Researcher: This site on a bacterial GST N-terminal domain-containing protein mixes exposed nonpolar side chains with charged groups and loop backbone, so an antibody Fv has to cover greasy surface without leaving polar groups unpaired. Numbering runs sequentially along each chain.

The target is: MLDLYILETCPYSIKVMNYFDEHNISYNKKDITKTENLEKLIKLGGERQVPFLHDTDDDTSMYESDDIIEYVKNKK

The starting Fv is: VH: EVQLVESGAEVKKPGSSVKVSCKASGYISKYYSTHWVRQAPGQGLEWMGGIVAAFDMTYYAQKFQGRVTITADESTSTAYMELSSLRSEDTAVYYCARMNHKRMSYFEVWGQGTTVTVSS VL: QSALTQPASVSGSLGQSVTISCTGTSSDDLALYFMSWYQQHPGKAPNLMIYETKRASGVSNRFSGSKSGNTASLTISGLQAEDEADYYCSSLADPYSIVFGGGTKLTVL

This is the structural model for those sequences.
């Protein structure tokens, strides 16, 4: 399952969410305005930075909107 | 080593507008945002708003909503802040500052400040 | 509507340590996770010192940031005369909405 850590007003977070929506990619939206999501983001990735992807199926995680989009393209 | 250079000091009448420029030189990533922070004499820092030029996406502090307009010209690496309907309490130093958009909420680089004086 | 509260002034003697506090209004707030600290000398632009708990590039290890409960702290050890300045905390109030504390004047005795 894809957990995408975001801020709703972050342009790069919006870019990834638009890509996922346009391509019917299922994901869990993790808004970091909720402190539990921010704490998980920092624990998983080490940095306060969005967007951040955690694929819970194989524990893959990454920053950077372009890398996240490329990862999902190749996951099929 | 990005440097931010602001336009020169201005003296304005109440009711008029001012437009301050902020030109970046050196390496400029499209992933940075440019923000405006003012400081009235003897007072603290006050955030006014910012722009992510790559997305033409602007953010305004509620206090300045309707009076401030922030724009950017990517071809000249310049951001602009225009404040309208000036009052004496708008007398301040106006700083531009650059935020690392990926890390959010901290200003790595600051302009030298532009003094705007509003007097009759 | 988020606010950051700082003491108006603090003082310390040469060689000693001081701590400047910055308190948010709500523990559910983003404030303490996005905290940064700026030093400003008279007539100069602010300068980034600490972001979260990390020192900005080129900042002396005499400066450190910490967080406990609803309060972030800037600690300056081994006080030197040039540390006399105004210090501001800042945080994210909403996504891309920024707030500054009222500022703290540090006097070095």
């Amino acid at each position: 399952m894809l957990d995408l850590y975001i801020l709703e007003t972050c342009p790069y977070s919006i870019k990834v969410m638009n890509y996922f929506d346009e391509h019917n990619i299922s994901y869990n939206k993790k808004d970091i305005t909720k402190t539990e999501n921010l704490e998980k983001l920092i624990k998983l990735g080490g940095e306060r930075q969005v967007p951040f992807l955690h694929d819970t199926d194989d524990d893959t995680s990454m920053y950077e909107s372009d890398d996240i989009i490329e990862y999902v393209k190749n996951k099929k | 080593e990005v440097q931010l250079v602001e336009s020169g000091a201005e003296v304005k009448k109440p009711g008029s507008s001012v437009k301050v420029s902020c030109k970046a030189s050196g390496y400029i990533s499209k992933y940075y945002s440019t923000h405006w922070v003012r400081q009235a004499p003897g007072q603290g820092l006050e955030w006014m708003g910012g722009i992510v030029a790559a997305f033409d996406m602007t953010y305004y502090a509620q206090k300045f909503q309707g009076r401030v307009t922030i724009t950017a010209d990517e071809s000249t690496s310049t951001a602009y802040m225009e404040l309208s309907s000036l009052r004496s309490e708008d007398t301040a130093v106006y700083y531009c500052a650059r935020m690392n958009h990926k890390r959010m909420s901290y200003f790595e680089v600051w302009g030298q400040g532009t003094t705007v004086t509003v007097s009759s | 509507q988020s606010a950051l509260t700082q003491p108006a002034s603090v003082s310390g003697s040469l060689g000693q340590s001081v701590t400047i506090s910055c308190t948010g209004t709500s523990s559910d707030d983003l404030a303490l996770y996005f905290m940064s600290w700026y030093q400003q000398h008279p007539g100069k632009a602010p300068n980034l010192m600490i972001y979260e708990t990390k020192r900005a590039s080129g900042v002396s290890n005499r400066f450190s940031g910490s967080k406990s409960g609803n309060t972030a702290s800037l600690t300056i050890s081994g006080l030197q005369a040039e540390d006399e300045a105004d210090y501001y905390c800042s945080s994210l109030a909403d996504p891309y909405s920024i707030v500054f504390g009222g500022g703290t004047k540090l006097t070095v005795l």

How do they meet?

Modeller: The structures here are computed, and every effect on binding is a prediction drawn from them, with nothing measured. Heavy-chain Tyr31, Val52, Phe55, Met57 and His101 gather around target Pro11 and Tyr12. In CDR-H3, Lys102 pairs with target Glu64, while Arg103 and Met104 hydrogen-bond through their backbones to target Arg48. Light-chain Tyr33, Phe34 and Glu52 also engage that arginine, and light-chain Tyr96 covers target Thr9 through Pro11.

Researcher: What does heavy-chain K30R do?

Modeller: Predicted binding is about the same, so the start remains the incumbent. The CDR-H1 lysine only grazes target Tyr12, whereas arginine makes a backbone hydrogen bond to it and a salt bridge with target Asp66. Heavy-chain Met104 loses its packing on target Arg48. The added polar contacts bring no net gain.

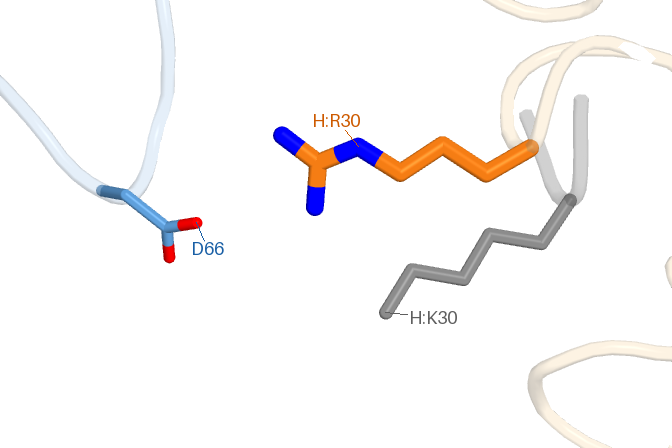
Heavy-chain K30R beside target Asp66, with the old side chain gray, the new one orange and the target blue. The close-ups each come from a single predicted structure, whose polar contacts are dashed; the discussion ignores those that don't recur across predictions.

Researcher: And heavy-chain Y106K with light-chain Y96R?

Modeller: The calculation disfavors the pair. Heavy-chain Tyr106 only brushes target Arg48, but light-chain Tyr96 in CDR-L3 lies across target Thr9, Cys10 and Pro11. Trading both rings for positive charges may cost packing, though the variant has no reliable pose to inspect.

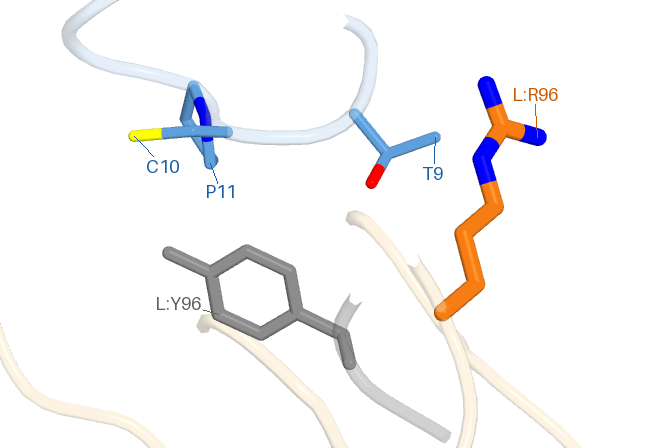
Light-chain Y96R, overlaid on the earlier pose, with target Thr9, Cys10 and Pro11.

Researcher: How about heavy-chain V52Y with light-chain F34Q?

Modeller: That is expected to be a weaker binder. Val52 in CDR-H2 rests on target Pro11, and Phe34 in CDR-L1 on target Leu38 and Arg48. Tyrosine might crowd the proline and glutamine might give up nonpolar contact, but their placement is uncertain.

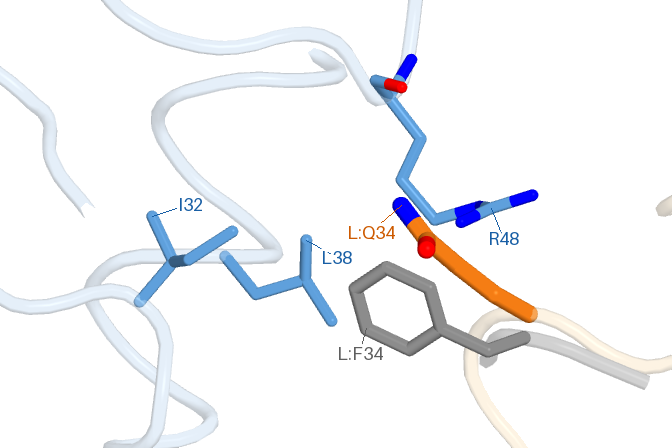
Light-chain F34Q, overlaid on the earlier pose, with target Ile32, Leu38 and Arg48.

Researcher: Heavy-chain I28T?

Modeller: The calculation is indifferent, and the swap is not kept. Neither isoleucine nor threonine at this CDR-H1 position holds a contact with the target, although heavy-chain Met104 again slips off target Arg48.

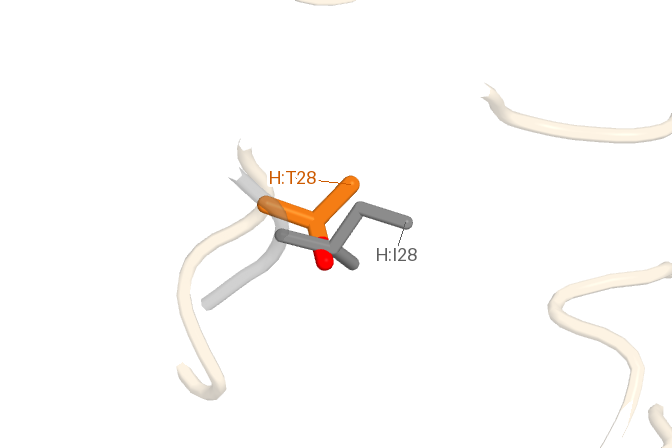
Heavy-chain I28T, with no target residue near enough to draw.

Researcher: What happens with heavy-chain H101I/R103D?

Modeller: Expected binding hardly moves, and the incumbent stays. Isoleucine covers target Pro11 and Tyr12 as histidine does, suggesting that this CDR-H3 contact needs no imidazole. Aspartate loses the backbone hydrogen bond to target Arg48, and heavy-chain Met104 leaves that residue too. Possibly in compensation, Met104 reaches target Thr9 and Cys10, and heavy-chain Lys102 bonds backbone to backbone with target Val50.

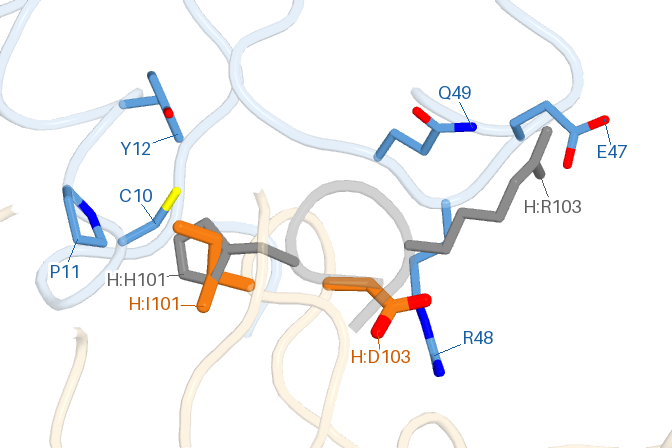
Heavy-chain H101I/R103D with target Pro11, Tyr12, Arg48 and their neighbors.

Researcher: And heavy-chain Y31E/S105R?

Modeller: These swaps are predicted to diminish binding. Heavy-chain Tyr31 leans on target Tyr12, while heavy-chain Ser105 scarcely meets target Arg48. No dependable pose emerges, so lost ring packing and repulsion between arginines are only candidate explanations.

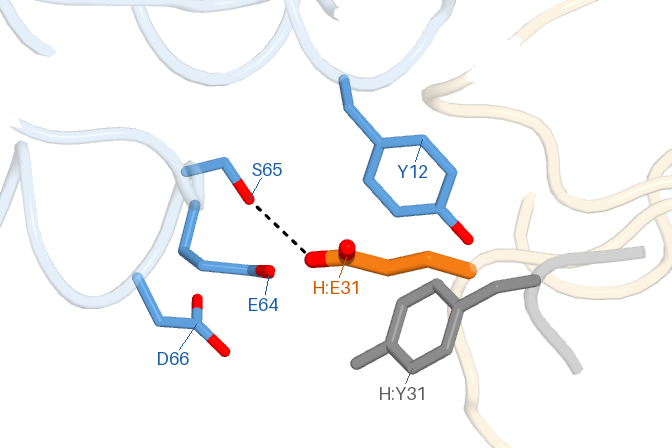
Heavy-chain Y31E with target Tyr12, Glu64, Ser65 and Asp66.

Researcher: What about heavy-chain Y59R with light-chain K54T/Y96M?

Modeller: This trial is favored by the calculation, and all three swaps enter the incumbent. Heavy-chain Arg59 lies against target Thr9, whose backbone the tyrosine hydrogen-bonds. Light-chain Met96 keeps Thr9 but gives up target Cys10 and Pro11, and light-chain position 54 makes no lasting contact either way.

The pose shifts. Heavy-chain Ser29 now hydrogen-bonds to target Tyr12, and heavy-chain Tyr31 and Phe55 reach target Lys15 and Ile14 respectively, while some packing is lost, including heavy-chain Met57 on target Pro11. A better seat on that helix may explain the gain, but no single swap can be credited.

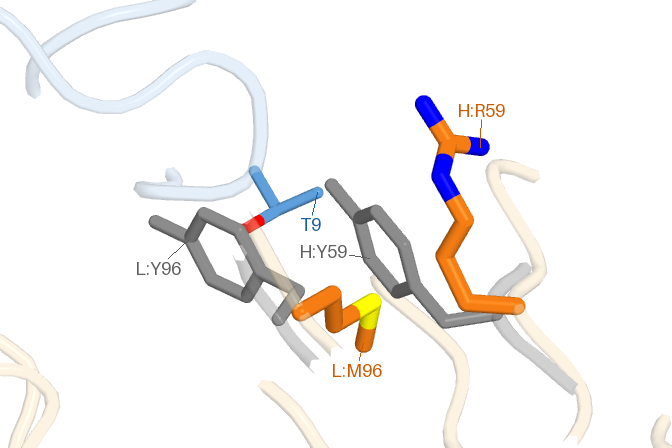
Light-chain Y96M and heavy-chain Y59R near target Thr9, with the old binder overlaid on the new pose.

Researcher: From there, heavy-chain V52I with light-chain E52N?

Modeller: A much weaker binder is expected. Light-chain Glu52 in CDR-L2 forms a salt bridge with target Arg48, which neutral asparagine cannot replace. Isoleucine also adds bulk where heavy-chain Val52 meets target Pro11. Either could matter, and the variant cannot be placed with confidence.

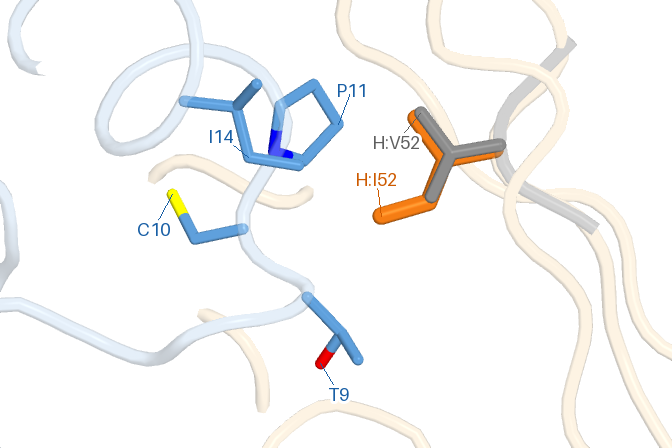
Heavy-chain V52I, overlaid on the earlier pose, with target Thr9, Cys10, Pro11 and Ile14.

Researcher: How does heavy-chain K102R fare with light-chain Y33N/F34Y?

Modeller: It is disfavored by the calculation. Arginine keeps lysine's links to target Val50 and Glu64 and adds packing on target Tyr12 and Gln49. Light-chain Tyr34 hydrogen-bonds to target Glu8 and Asp31 but abandons phenylalanine's contact with target Arg48. Light-chain Asn33 loses both the packing on target Leu38 and the backbone bond to Arg48. The losses around that arginine may outweigh the new contacts.

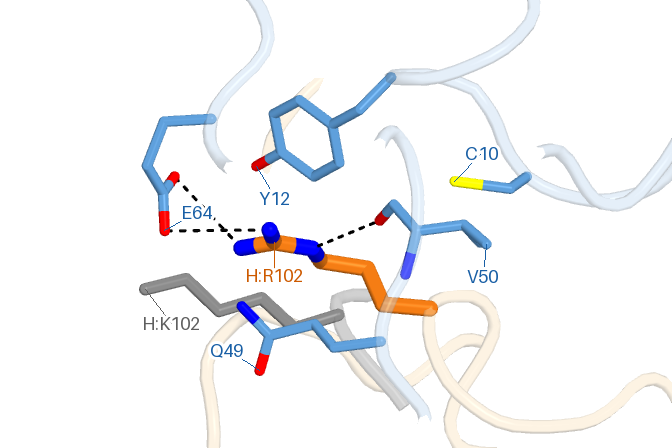
Heavy-chain K102R with target Cys10, Tyr12, Gln49, Val50 and Glu64.

Researcher: And heavy-chain Y31F alone?

Modeller: It is predicted to diminish binding sharply. The tyrosine sits against target Pro11, Tyr12 and Lys15, and removing just its hydroxyl leaves no trustworthy pose. The contacts don't explain so large an effect, since they include no hydrogen bond from that group.

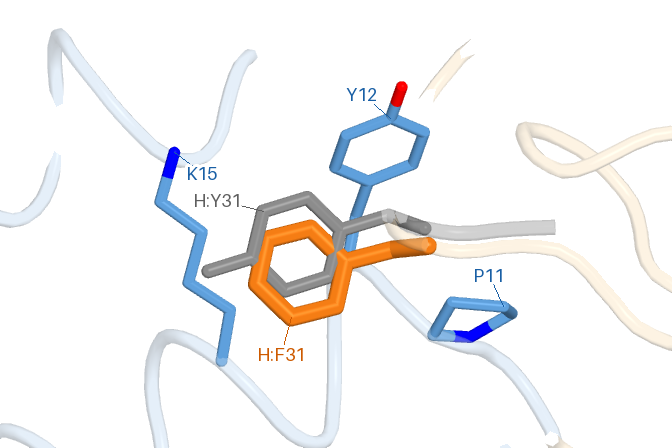
Heavy-chain Y31F with target Pro11, Tyr12 and Lys15.

Researcher: Heavy-chain Y31W with light-chain Y33T?

Modeller: The calculation strongly disfavors it, and the new contacts are unresolved. Tryptophan may fit poorly where tyrosine meets target Pro11, Tyr12 and Lys15. Threonine may be too short to replace light-chain Tyr33 on target Leu38.

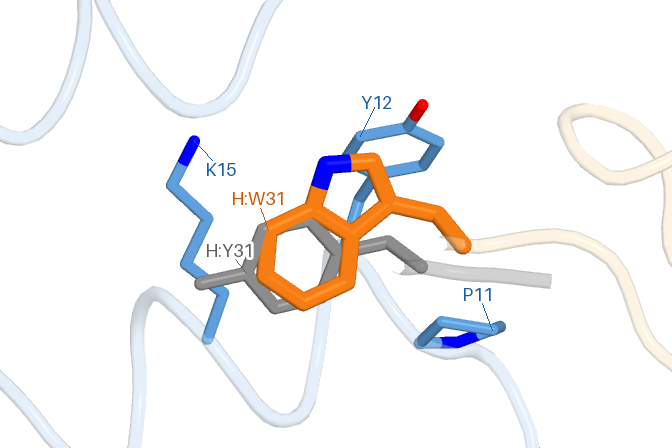
Heavy-chain Y31W with target Pro11, Tyr12 and Lys15.

Researcher: What about heavy-chain Y31D/F55D/K102R?

Modeller: This is expected to be a far weaker binder. The two rings together cover target Pro11, Tyr12, Ile14 and Lys15, and short, charged aspartates are probably costly to bury there. Without a settled pose, it is unclear whether arginine keeps lysine's bonds to target Val50 and Glu64.

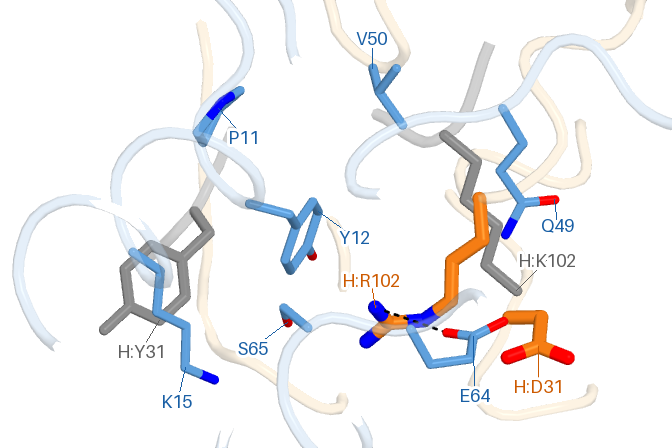
Heavy-chain Y31D/K102R with target Pro11, Tyr12, Lys15, Gln49, Val50 and Glu64.

Researcher: And heavy-chain Y31I/S33I with light-chain L92Y?

Modeller: The combination is predicted to diminish binding. Heavy-chain Ile31 retains tyrosine's packing partners and adds a backbone bond to target Tyr12. Heavy-chain Ile33 presses on target Pro11, which serine only skims, and light-chain position 92 stays out of steady contact. But the pose shifts, breaking the salt bridge from heavy-chain Lys102 to target Glu64 and the backbone bond from heavy-chain Arg103 to target Arg48. Local gains may come at CDR-H3's expense.

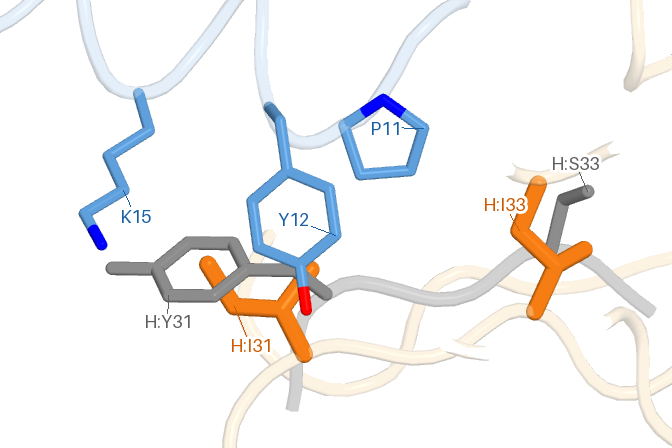
Heavy-chain Y31I/S33I with target Pro11, Tyr12 and Lys15.

Researcher: What does heavy-chain K30R do on the present incumbent?

Modeller: Here it is predicted to boost binding, and it is carried forward. Neither lysine nor arginine holds a target contact in this pose, so the contacts offer no explanation. The same swap is neutral in the starting design, which shows how an outcome can depend on background.

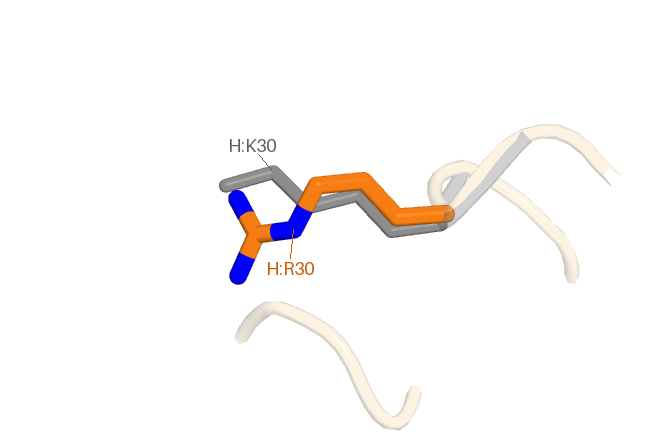
Heavy-chain K30R, with no target residue within drawing range.

Researcher: Then heavy-chain K102R with light-chain M96K?

Modeller: That pair is heavily disfavored by the calculation. In the incumbent, heavy-chain Lys102 rests on target Gln49, and light-chain Met96 just grazes target Thr9. A new charge beside that uncharged residue may go unpaired, but there is no convincing pose to check.

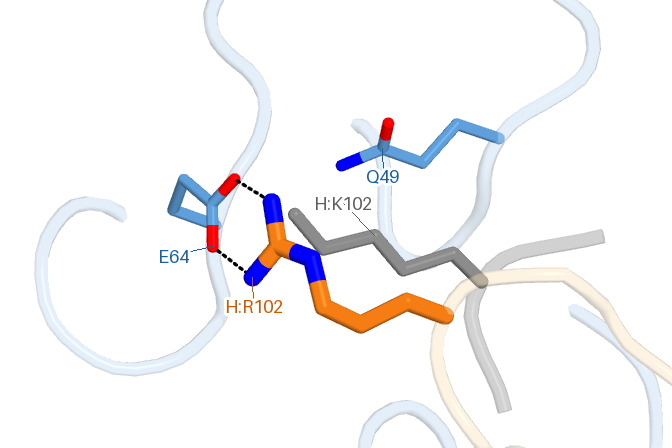
Heavy-chain K102R with target Gln49 and Glu64.

Researcher: And heavy-chain K102R with light-chain Y33N/M96T?

Modeller: Predicted binding is greatly diminished. Heavy-chain Arg102 trades packing on target Gln49 for a salt bridge with target Glu64, and light-chain Thr96 settles onto target Thr9. Light-chain Asn33 keeps target Leu38 and Arg48 and bonds to target Thr35, but no longer reaches target Ile42. Heavy-chain Arg103 also loses its bond to the backbone of target Arg48. Those losses may contribute, though they hardly explain the size of the drop.

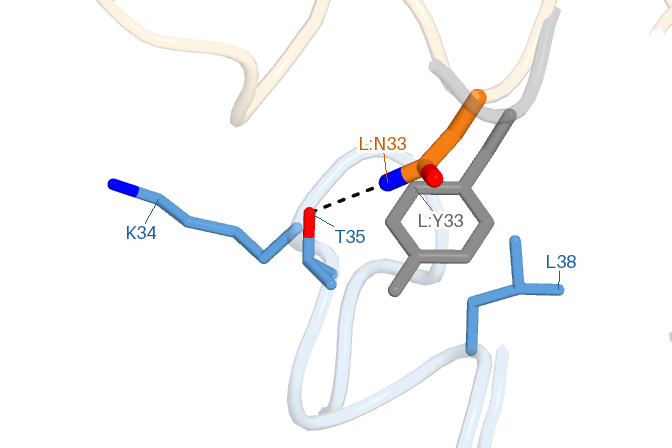
Light-chain Y33N near target Lys34, Thr35 and Leu38, with the old binder overlaid on the new pose.

Researcher: What about heavy-chain H101A with light-chain P95N?

Modeller: This is expected to be a stronger binder and becomes the incumbent. Alanine touches target Pro11 as well as Tyr12, where histidine in this background meets only Tyr12. Asparagine gives up proline's contact with target Thr33, yet nearby light-chain Leu92 and Met96 gain target Leu7, and heavy-chain Arg59 regains target Thr9. A smaller side chain and a freer CDR-L3 may allow a closer fit, though the swaps cannot be separated.

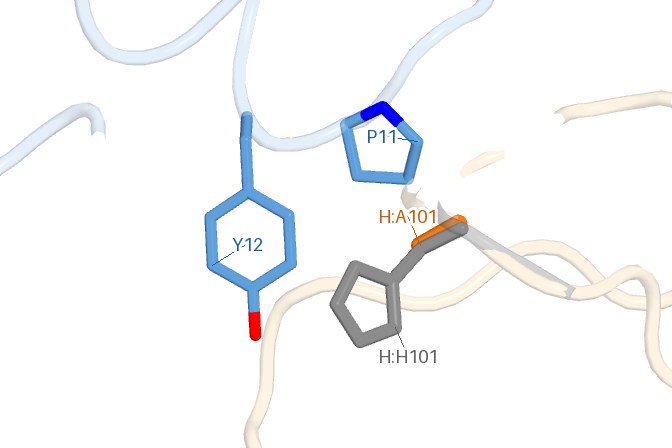
Heavy-chain H101A with target Pro11 and Tyr12.

Researcher: And heavy-chain M57T with light-chain Y33N/N95Q?

Modeller: The calculation disfavors it by a wide margin. Threonine hardly reaches target Ile14, which heavy-chain Met57 covers. Light-chain Asn33 keeps target Leu38 and the backbone bond to target Arg48, but loses the ring's packing on target Ile42 and Arg48. Light-chain position 95 remains out of contact, while light-chain Leu92 leaves target Leu7. Thinner nonpolar coverage is a plausible cause.

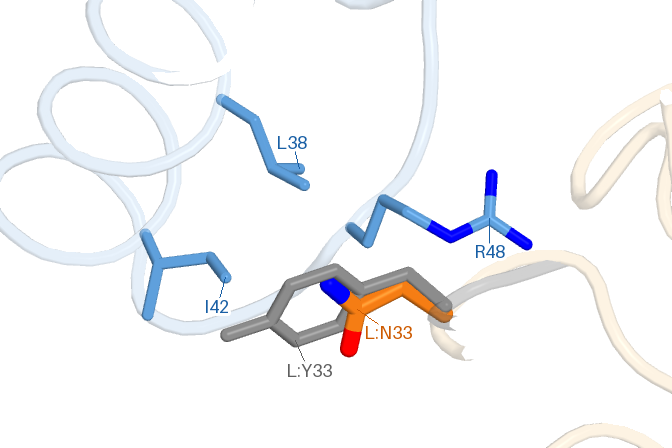
Light-chain Y33N with target Leu38, Ile42 and Arg48.

Researcher: Which design is best overall?

Modeller: The one carrying heavy-chain K30R/Y59R/H101A and light-chain K54T/P95N/Y96M. It is expected to be a far stronger binder than the start, and its interface is modelled with confidence.

Its sequence is: VH: EVQLVESGAEVKKPGSSVKVSCKASGYISRYYSTHWVRQAPGQGLEWMGGIVAAFDMTRYAQKFQGRVTITADESTSTAYMELSSLRSEDTAVYYCARMNAKRMSYFEVWGQGTTVTVSS VL: QSALTQPASVSGSLGQSVTISCTGTSSDDLALYFMSWYQQHPGKAPNLMIYETTRASGVSNRFSGSKSGNTASLTISGLQAEDEADYYCSSLADNMSIVFGGGTKLTVL

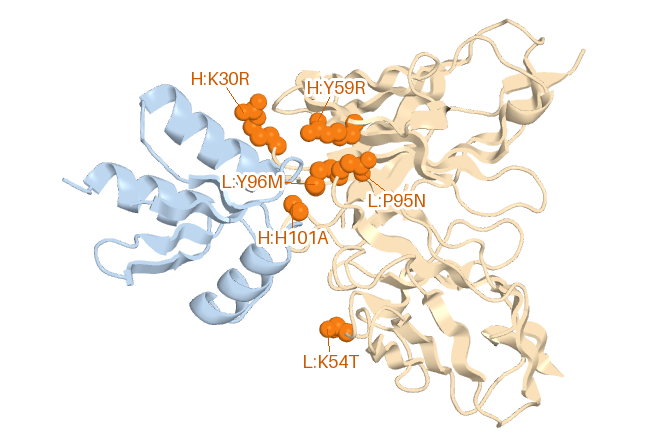
The whole final complex, with the target pale blue, the binder pale orange and side chains that differ from the start as orange spheres.

Researcher: So what does this target want from a binder?

Modeller: The predictions favor close, largely nonpolar cover over target Pro11, Tyr12, Ile14 and Lys15. Heavy-chain Tyr31 and Phe55 supply rings, heavy-chain Val52, Met57 and Ala101 supply aliphatic surface, and heavy-chain Ser29 adds a hydrogen bond. The evidence is clearest for Tyr31, where even phenylalanine is strongly disfavored.

They also favor surrounding target Arg48 with an acid at light-chain position 52, rings at light-chain positions 33 and 34, and hydrogen bonds from heavy-chain Arg103, which also pairs with target Glu47. Light-chain Tyr33 extends that cover to target Leu38 and Ile42. Along target Leu7 to Cys10, the favored design uses flexible side chains: heavy-chain Arg59 and Met104, and light-chain Leu92 and Met96.

The predictions argue against acids in place of the heavy-chain rings, short side chains at light-chain position 33, positive charge at light-chain position 96 and arginine at heavy-chain position 102, although each of those appears only alongside other swaps. Overall, they favor keeping the packing around target Pro11 and Arg48 intact over collecting extra hydrogen bonds or salt bridges.